The target is an HPr domain-containing protein from bacteria.

Target sequence: MNKINIKFNDVTDVSKFVHILSKYDADFNLYCGSYCVDAKSLLGIMTMDLRNSMWMTGNCEPNEASQIIRELGDVVAA

Starting binder, a 70-residue minibinder: SSKFEKKILKGIKLMIKEFRGNPELQLEFLKELYEELKEDGDKGDEDIKAIMELIKMAIEELEEEIEKNQ

This is the structural model for those sequences.
């Protein structure tokens, strides 16, 4: 999938993000600068500074990527 | 999100790094924190309830990791 810009506005967004991605078999990576964590790992995400702008990549198909973007809602930044 | 919420998250981040490689200590810390927050969280802070949900998810992730390695 293409890069998806991610911005967490509060802690609930983090819980939602992990829950949504966990429904898919694909692998996802969440980046902040040069740091990279498994986007399905809550413990990994909690080691990041959640105030920063981040982006995600994944090995899912375009139709799955579209569904994920819709489910994530306002967690997806422009 | 409150300044209190950000302080708790920073503490969890530091704990995860300090106890890297020792998921049982990480789990013990999170369980104790969850119980502490539950007693204080009933004072009605929406941010505390959100943090408690996040901690519960982290506890489940750690429990799965520990069980898989046993």
């Amino acid at each position: 999938m293409n890069k998806i810009n991610i911005k967490f506005n509060d802690v609930t967004d983090v819980s939602k993000f992990v829950h949504i991605l966990s429904k898919y078999d694909a692998d996802f990576n969440l980046y902040c600068g040069s740091y990279c964590v498994d986007a399905k790992s809550l413990l990994g995400i909690m080691t990041m500074d959640l105030r920063n702008s981040m982006w995600m990549t994944g090995n899912c198909e375009p139709n799955e990527a579209s569904q994920i973007i819709r489910e994530l809602g306002d967690v997806v930044a422009a | 999100s409150s300044k209190f919420e950000k302080k708790i998250l920073k503490g969890i981040k530091l704990m995860i790094k300090e106890f890297r490689g020792n998921p049982e200590l990480q789990l013990e810390f999170l369980k104790e924190l969850y119980e502490e927050l539950k007693e204080d969280g009933d004072k009605g802070d929406e941010d505390i309830k959100a943090i408690m949900e996040l901690i519960k998810m982290a506890i489940e992730e750690l429990e799965e990791e520990i069980e898989k390695n046993q």

All structures and effects on binding described here are computed, and none has been confirmed by experiment.

The first variant combines K6R and A58S. Binder Lys6, in helix 1, has no stable contact with the target, while Ala58, in helix 3, rests against target Leu43. The pair is predicted to impair binding severely, and the starting design remains the running best. No reliable bound arrangement emerges. A serine hydroxyl may be poorly accommodated beside a leucine, but the effects of the two mutations cannot be separated.

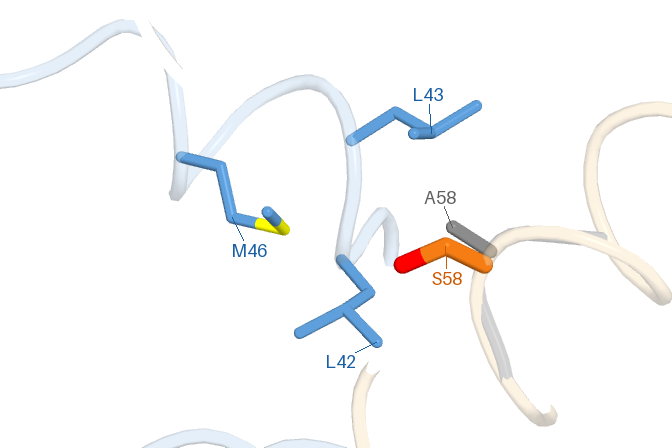
A58S beside target Leu42, Leu43 and Met46, with the old side chain in gray, the new one in orange and the target's residues in blue. Each close-up shows one of several predicted models, with close polar atoms joined by dashes; only those that persist from model to model count as bonds in the text.

K13R replaces a helix 1 lysine that lies against target Thr47. Predicted binding improves, and the variant becomes the running best. Arg13 keeps the Thr47 contact and extends to target Met48, while binder Ile16 gains a contact with target Met46. The charge is unchanged, so the benefit probably comes from arginine's longer reach and broad guanidinium group, which can cover more of the target where its helix gives way to a loop.

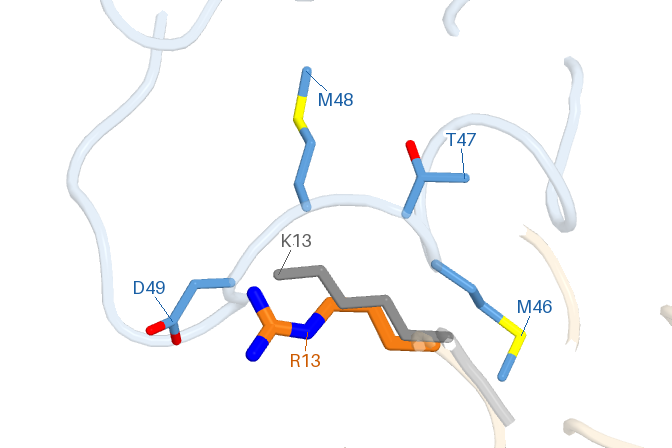
K13R with target Met46, Thr47, Met48 and Asp49.

E65I substitutes isoleucine for a helix 3 glutamate that makes no lasting contact with the target. The mutation is predicted to improve binding and is carried forward. Ile65 only grazes target Leu43, but binder Glu61 gains a hydrogen bond to the Leu43 backbone, and binder Met57 loses a contact with target His19. So light a touch hardly explains the gain, although removing a negative charge one turn from Glu61 may help that residue settle.

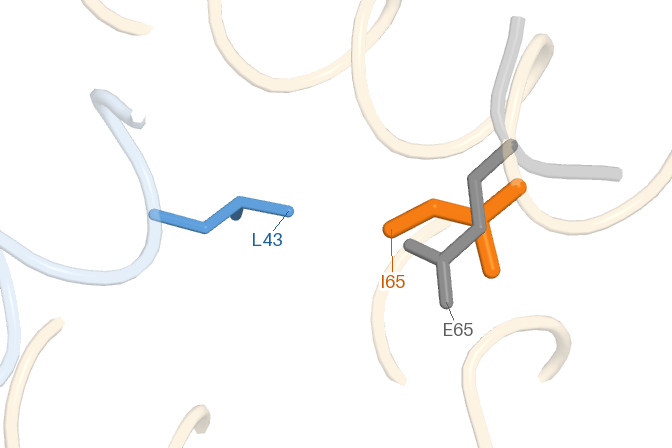
E65I near target Leu43.

In L62H, the mutated residue is a helix 3 leucine that sits against target Leu43. Modelled binding is greatly impaired, and Leu62 stays. The variant cannot be placed on the target with confidence. Two leucines make a well-matched nonpolar pair, and a polar imidazole ring, whose nitrogens need hydrogen-bonding partners, is probably a poor substitute.

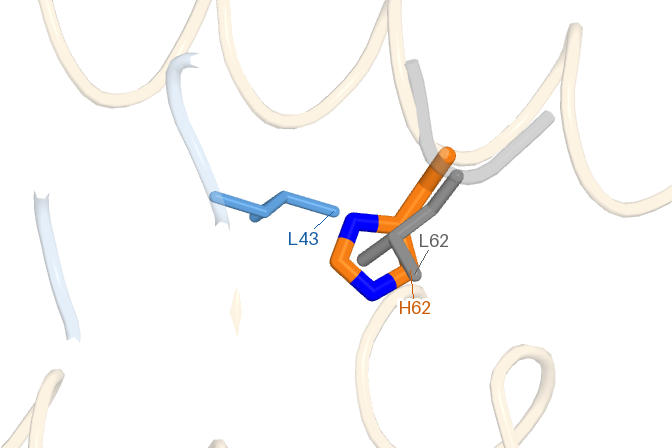
L62H beside target Leu43.

The next variant pairs the reversion R13K with L54F. In the running best, Arg13 touches target Thr47, Met48 and Asp49, and Leu54, in helix 3, lies among target Val11, Val14, Ser15, Leu42 and Met46. Together the mutations are predicted to impair binding, and neither is kept.

Lys13 touches target Met46 and hydrogen-bonds to the backbone of Met46 and Met48, while Phe54 retains the leucine's partners except Ser15. Elsewhere, binder Ile12, Ile16 and Ala50 lose their contacts with Met46, Thr47 and Val11, respectively. The larger ring may hold the surfaces apart, but lysine has already fared worse than arginine at position 13, so the reversion alone could account for the decline.

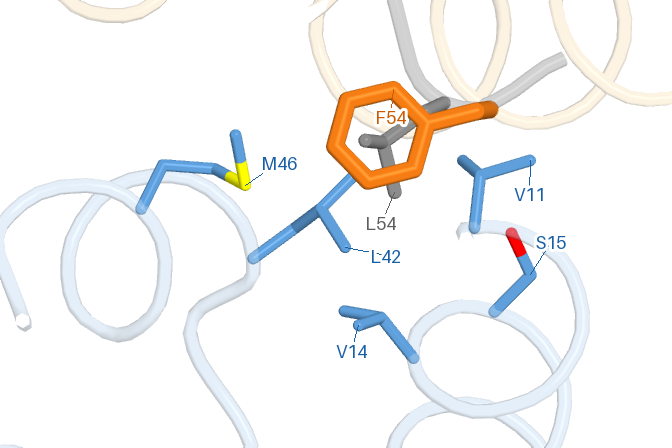
L54F among target Val11, Val14, Ser15, Leu42 and Met46.

A58L enlarges the helix 3 alanine, which in the running best only brushes target Leu42 and Leu43. An improvement in binding is predicted, making this the new running best. Leu58 rests against both leucines and also reaches target Met46. Binder Met57 regains target His19, although binder Ile16 loses target Thr47. The likely explanation is that alanine leaves a hydrophobic space underfilled, and leucine has the length and shape to occupy it.

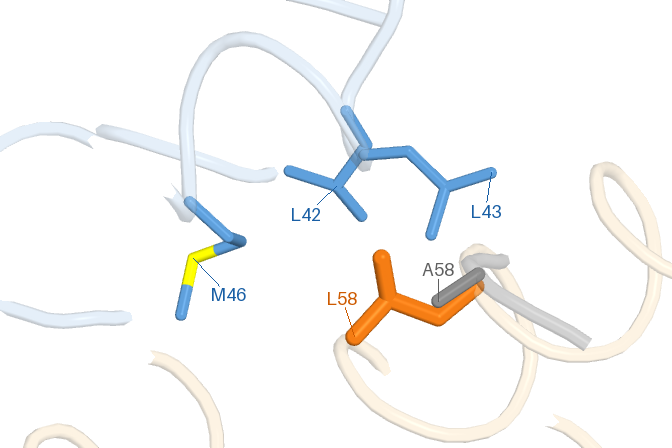
A58L with target Leu42, Leu43 and Met46.

M57Q alters the adjacent methionine, which stretches across target Ser15, Val18, His19 and Leu42. The mutation impairs predicted binding and is set aside. Gln57 hydrogen-bonds to Ser15 and still touches Leu42, but no longer reaches Val18 or His19. Binder Ile12 also loses target Met46, binder Leu54 loses target Val14, and binder Lys17 gives up a hydrogen bond to the backbone of target Thr47. An amide must shed water to enter an interface, and the new bond apparently does not repay that cost and the lost nonpolar contact.

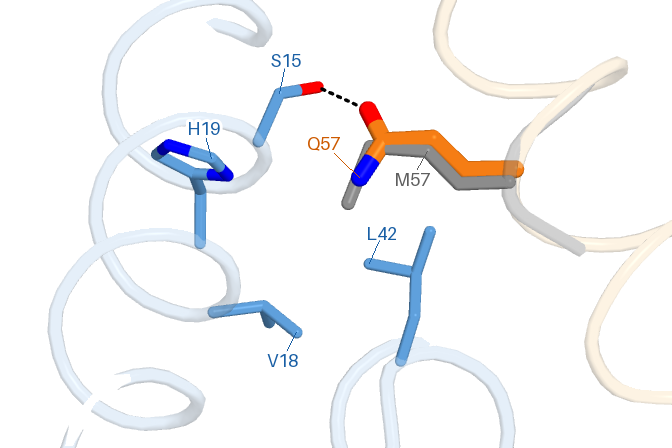
M57Q with target Ser15, Val18, His19 and Leu42.

M57Q then appears together with L62I, so the variant changes both the methionine spanning target Ser15, Val18, His19 and Leu42 and the leucine next to target Leu43. This combination is also expected to impair binding, leaving the running best unchanged.

Gln57 now hydrogen-bonds to both Ser15 and His19 and touches Leu42, while Ile62 preserves the Leu43 contact. The contacts of position 57 with Val18 and of Leu54 with Val14 are again missing, as is the Lys17 hydrogen bond. Both glutamine variants thus suggest that nonpolar coverage matters more here than added hydrogen bonds. The separate effect of L62I is unknown.

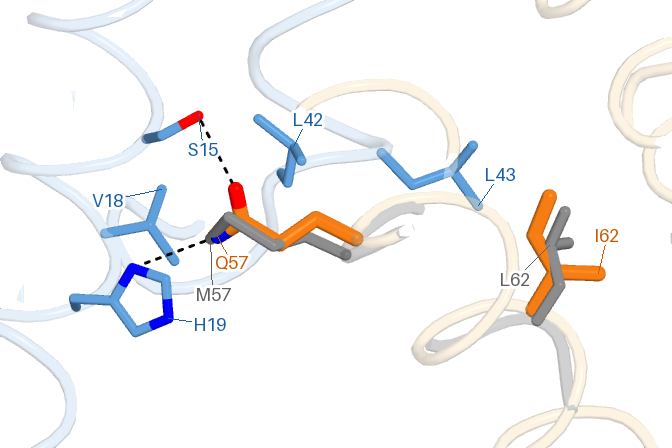
M57Q and L62I with target Ser15, Val18, His19, Leu42 and Leu43.

R20G removes the side chain of a binder loop arginine that has only a glancing contact with target Thr47. The predicted impairment of binding is large, and Arg20 is retained. The binder adopts a different placement, with Gly20 skimming target Met46, Thr47, Met48 and Asp49. The arginine's faint contact does not explain such a loss. Glycine's backbone flexibility may instead loosen the loop that helps position helix 1.

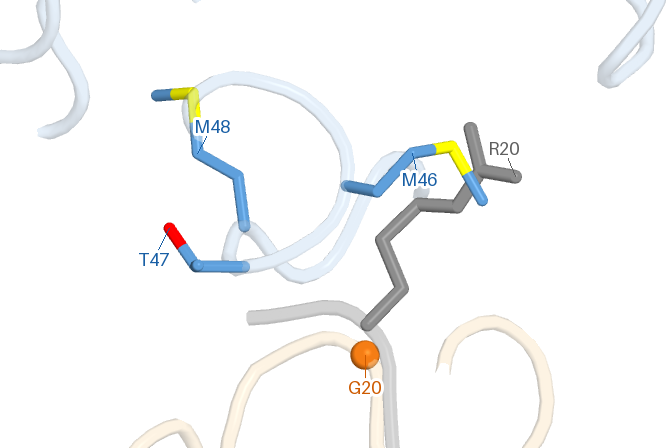
R20G near target Met46, Thr47 and Met48, with the old binder superimposed on the new pose.

I12A shortens a helix 1 isoleucine that touches target Met46. Binding is predicted to be strongly impaired, so the mutation is discarded. The modelling yields no dependable complex. A methyl group probably cannot reach the methionine, and the space it leaves may also weaken the packing between the binder's own helices.

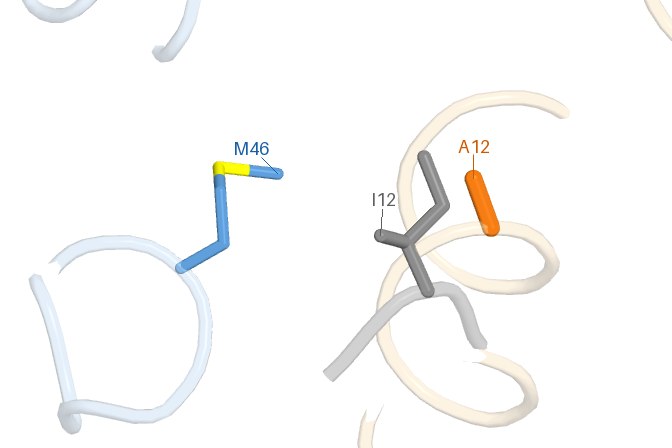
I12A beside target Met46.

One turn along the same helix, I16F puts an aromatic ring in place of an isoleucine that contacts target Leu43 and Met46. Computed binding suffers heavily, and the running best stands. The variant has no well-defined position on the target. Since both residues are hydrophobic, the difficulty is probably steric, with the broad, rigid ring failing to fit where an aliphatic chain does.

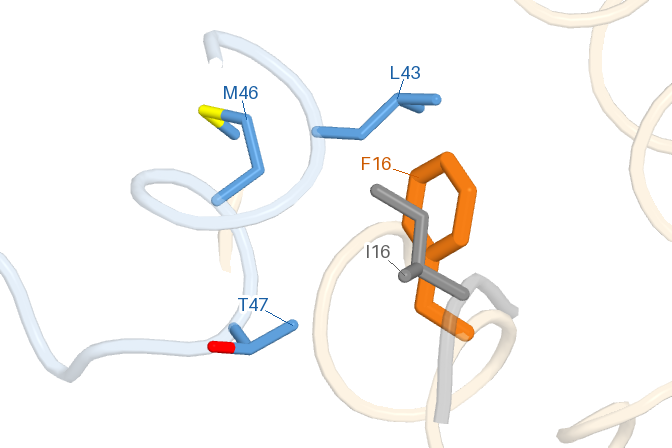
I16F with target Leu43, Met46 and Thr47.

L58V and L62F together change the helix 3 leucines on either side of Glu61. Leu58 contacts target Leu42, Leu43 and Met46, and Leu62 contacts Leu43. The variant is predicted to impair binding markedly, and both leucines remain. No trustworthy binding mode is found. Valine is shorter and less favorable in a helix, while phenylalanine may crowd Leu43, so either or both could be responsible.

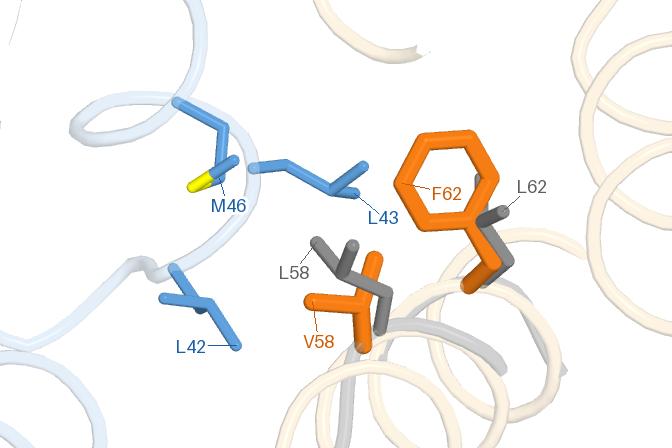
L58V and L62F with target Leu42, Leu43 and Met46, the variant superimposed on the earlier design's pose.

E5K reverses the charge of a helix 1 glutamate lying against target Val11. The prediction is for impaired binding, and Glu5 is kept. Lys5 forms a salt bridge with target Asp10 but leaves Val11. Binder Ala50 also loses Val11, Leu54 loses target Val14, and the Lys17 hydrogen bond to target Thr47 disappears. An exposed salt bridge competes with water and seems to be worth less than the close fit around Val11.

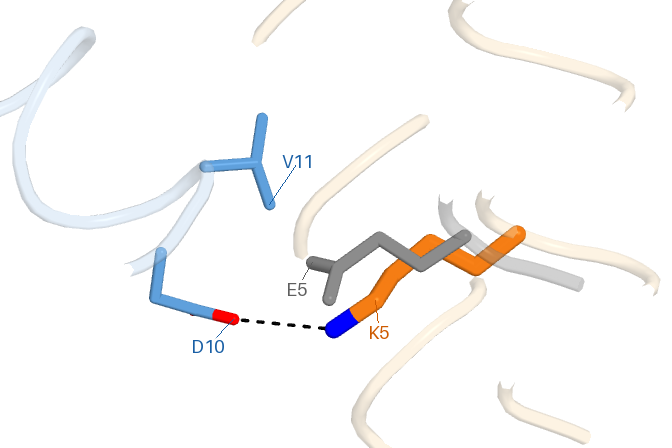
E5K with target Asp10 and Val11.

L58W introduces tryptophan where leucine meets target Leu42, Leu43 and Met46. It is predicted to impair binding drastically and is not adopted. No convincing complex is obtained. Given the earlier gain from alanine to leucine, this points to a space of limited size, which leucine fills and an indole ring overfills.

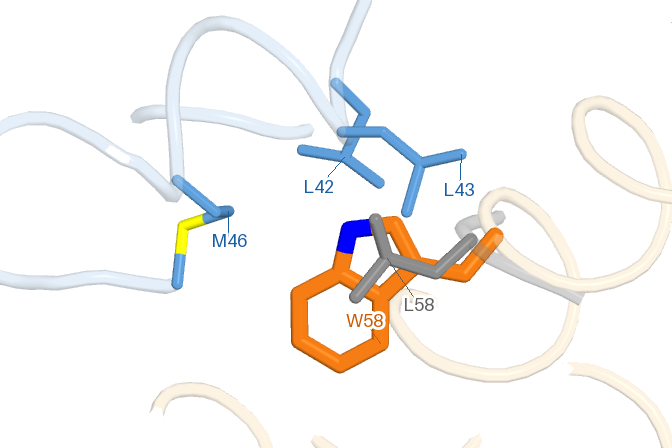
L58W with target Leu42, Leu43 and Met46.

S1Y changes the binder's N-terminal serine, which lies outside the helix and has no consistent contact with the target. Predicted binding is impaired, and the running best keeps its serine. Tyr1 nevertheless touches target Asn9, Asp10, Val11 and Arg51 and hydrogen-bonds to the backbone of target Phe8. Binder Arg13 gains a salt bridge with target Asp49, while binder Lys6 comes close to the likewise positive Arg51. Repulsion or the cost of burying a hydroxyl might contribute, but the contacts do not clearly explain the result.

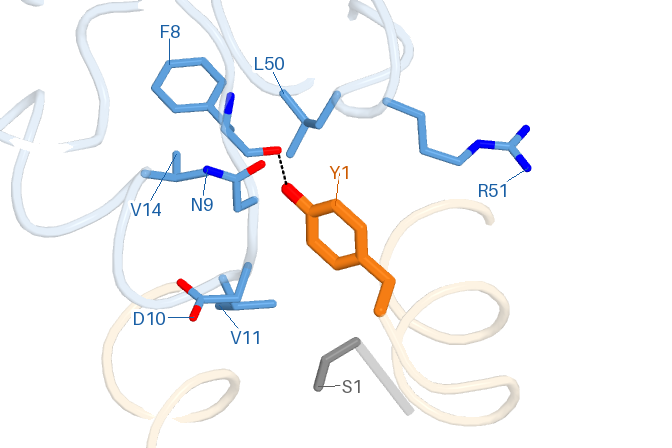
S1Y with target Phe8, Asn9, Asp10, Val11, Val14, Leu50 and Arg51.

S1F and I16L together replace the same unengaged serine and the helix 1 isoleucine that contacts target Leu43 and Met46. The pair is predicted to improve binding and becomes the running best. Phe1 lies against target Phe8, Asn9, Asp10, Val11, Leu50 and Arg51, with a hydrogen bond between its backbone and that of Asn9. Leu16 keeps Met46 but not Leu43, and binder Leu9 gains Met46.

Lys6 again approaches Arg51 and now touches it, so that pairing of like charges does not preclude a gain. Phenylalanine may suit this partly nonpolar site better than tyrosine, or leucine may sit better in helix 1. Neither mutation is tested alone, so the credit belongs to the pair.

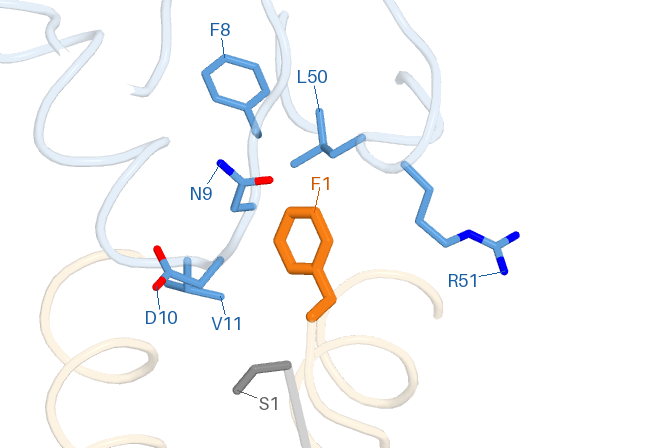
S1F with target Phe8, Asn9, Asp10, Val11, Leu50 and Arg51.

This variant is the best design overall. It carries S1F, K13R, I16L, A58L and E65I, has a confidently modelled interface, and is predicted to bind far better than the starting design.

Final sequence: FSKFEKKILKGIRLMLKEFRGNPELQLEFLKELYEELKEDGDKGDEDIKAIMELIKMLIEELEEIIEKNQ

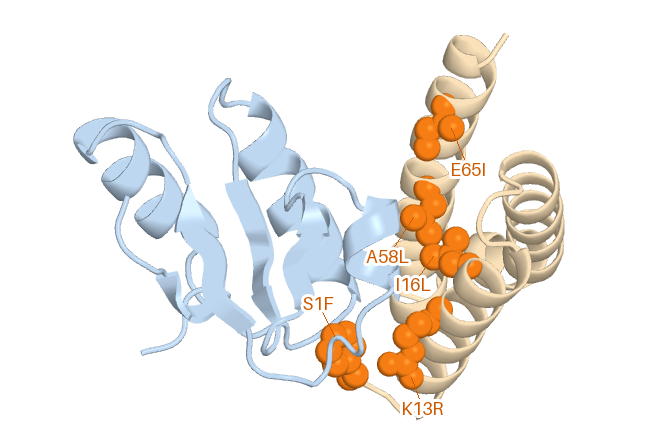
The whole final complex, with the target in pale blue, the binder in pale orange and the side chains that differ from the start as orange spheres.

For this target, the predictions favor a binder that covers Val11, Val14, Leu42, Leu43 and Met46 with closely fitted aliphatic side chains. Helix 3 supplies leucines at positions 54, 58 and 62 and a methionine at 57 that extends to target Val18, while helix 1 supplies Leu9, Ile12 and a leucine or isoleucine at 16.

Around this core, the favored design has Glu5 against target Val11, Arg13 reaching the Met48 and Asp49 loop, and isoleucine rather than glutamate at 65. Glu61, never itself varied, hydrogen-bonds to target Ser41 and the backbone of Leu42 and Leu43. Phe1 extends the interface toward target Phe8 and Leu50, though it is supported only in combination with Leu16.

The predictions argue against large rings at positions 16 and 58, alanine at 12, polar replacements at 57 and 62, glycine at 20, lysine at 5 and tyrosine at 1. More generally, they favor preserving the nonpolar fit over trading it for a new hydrogen bond or salt bridge.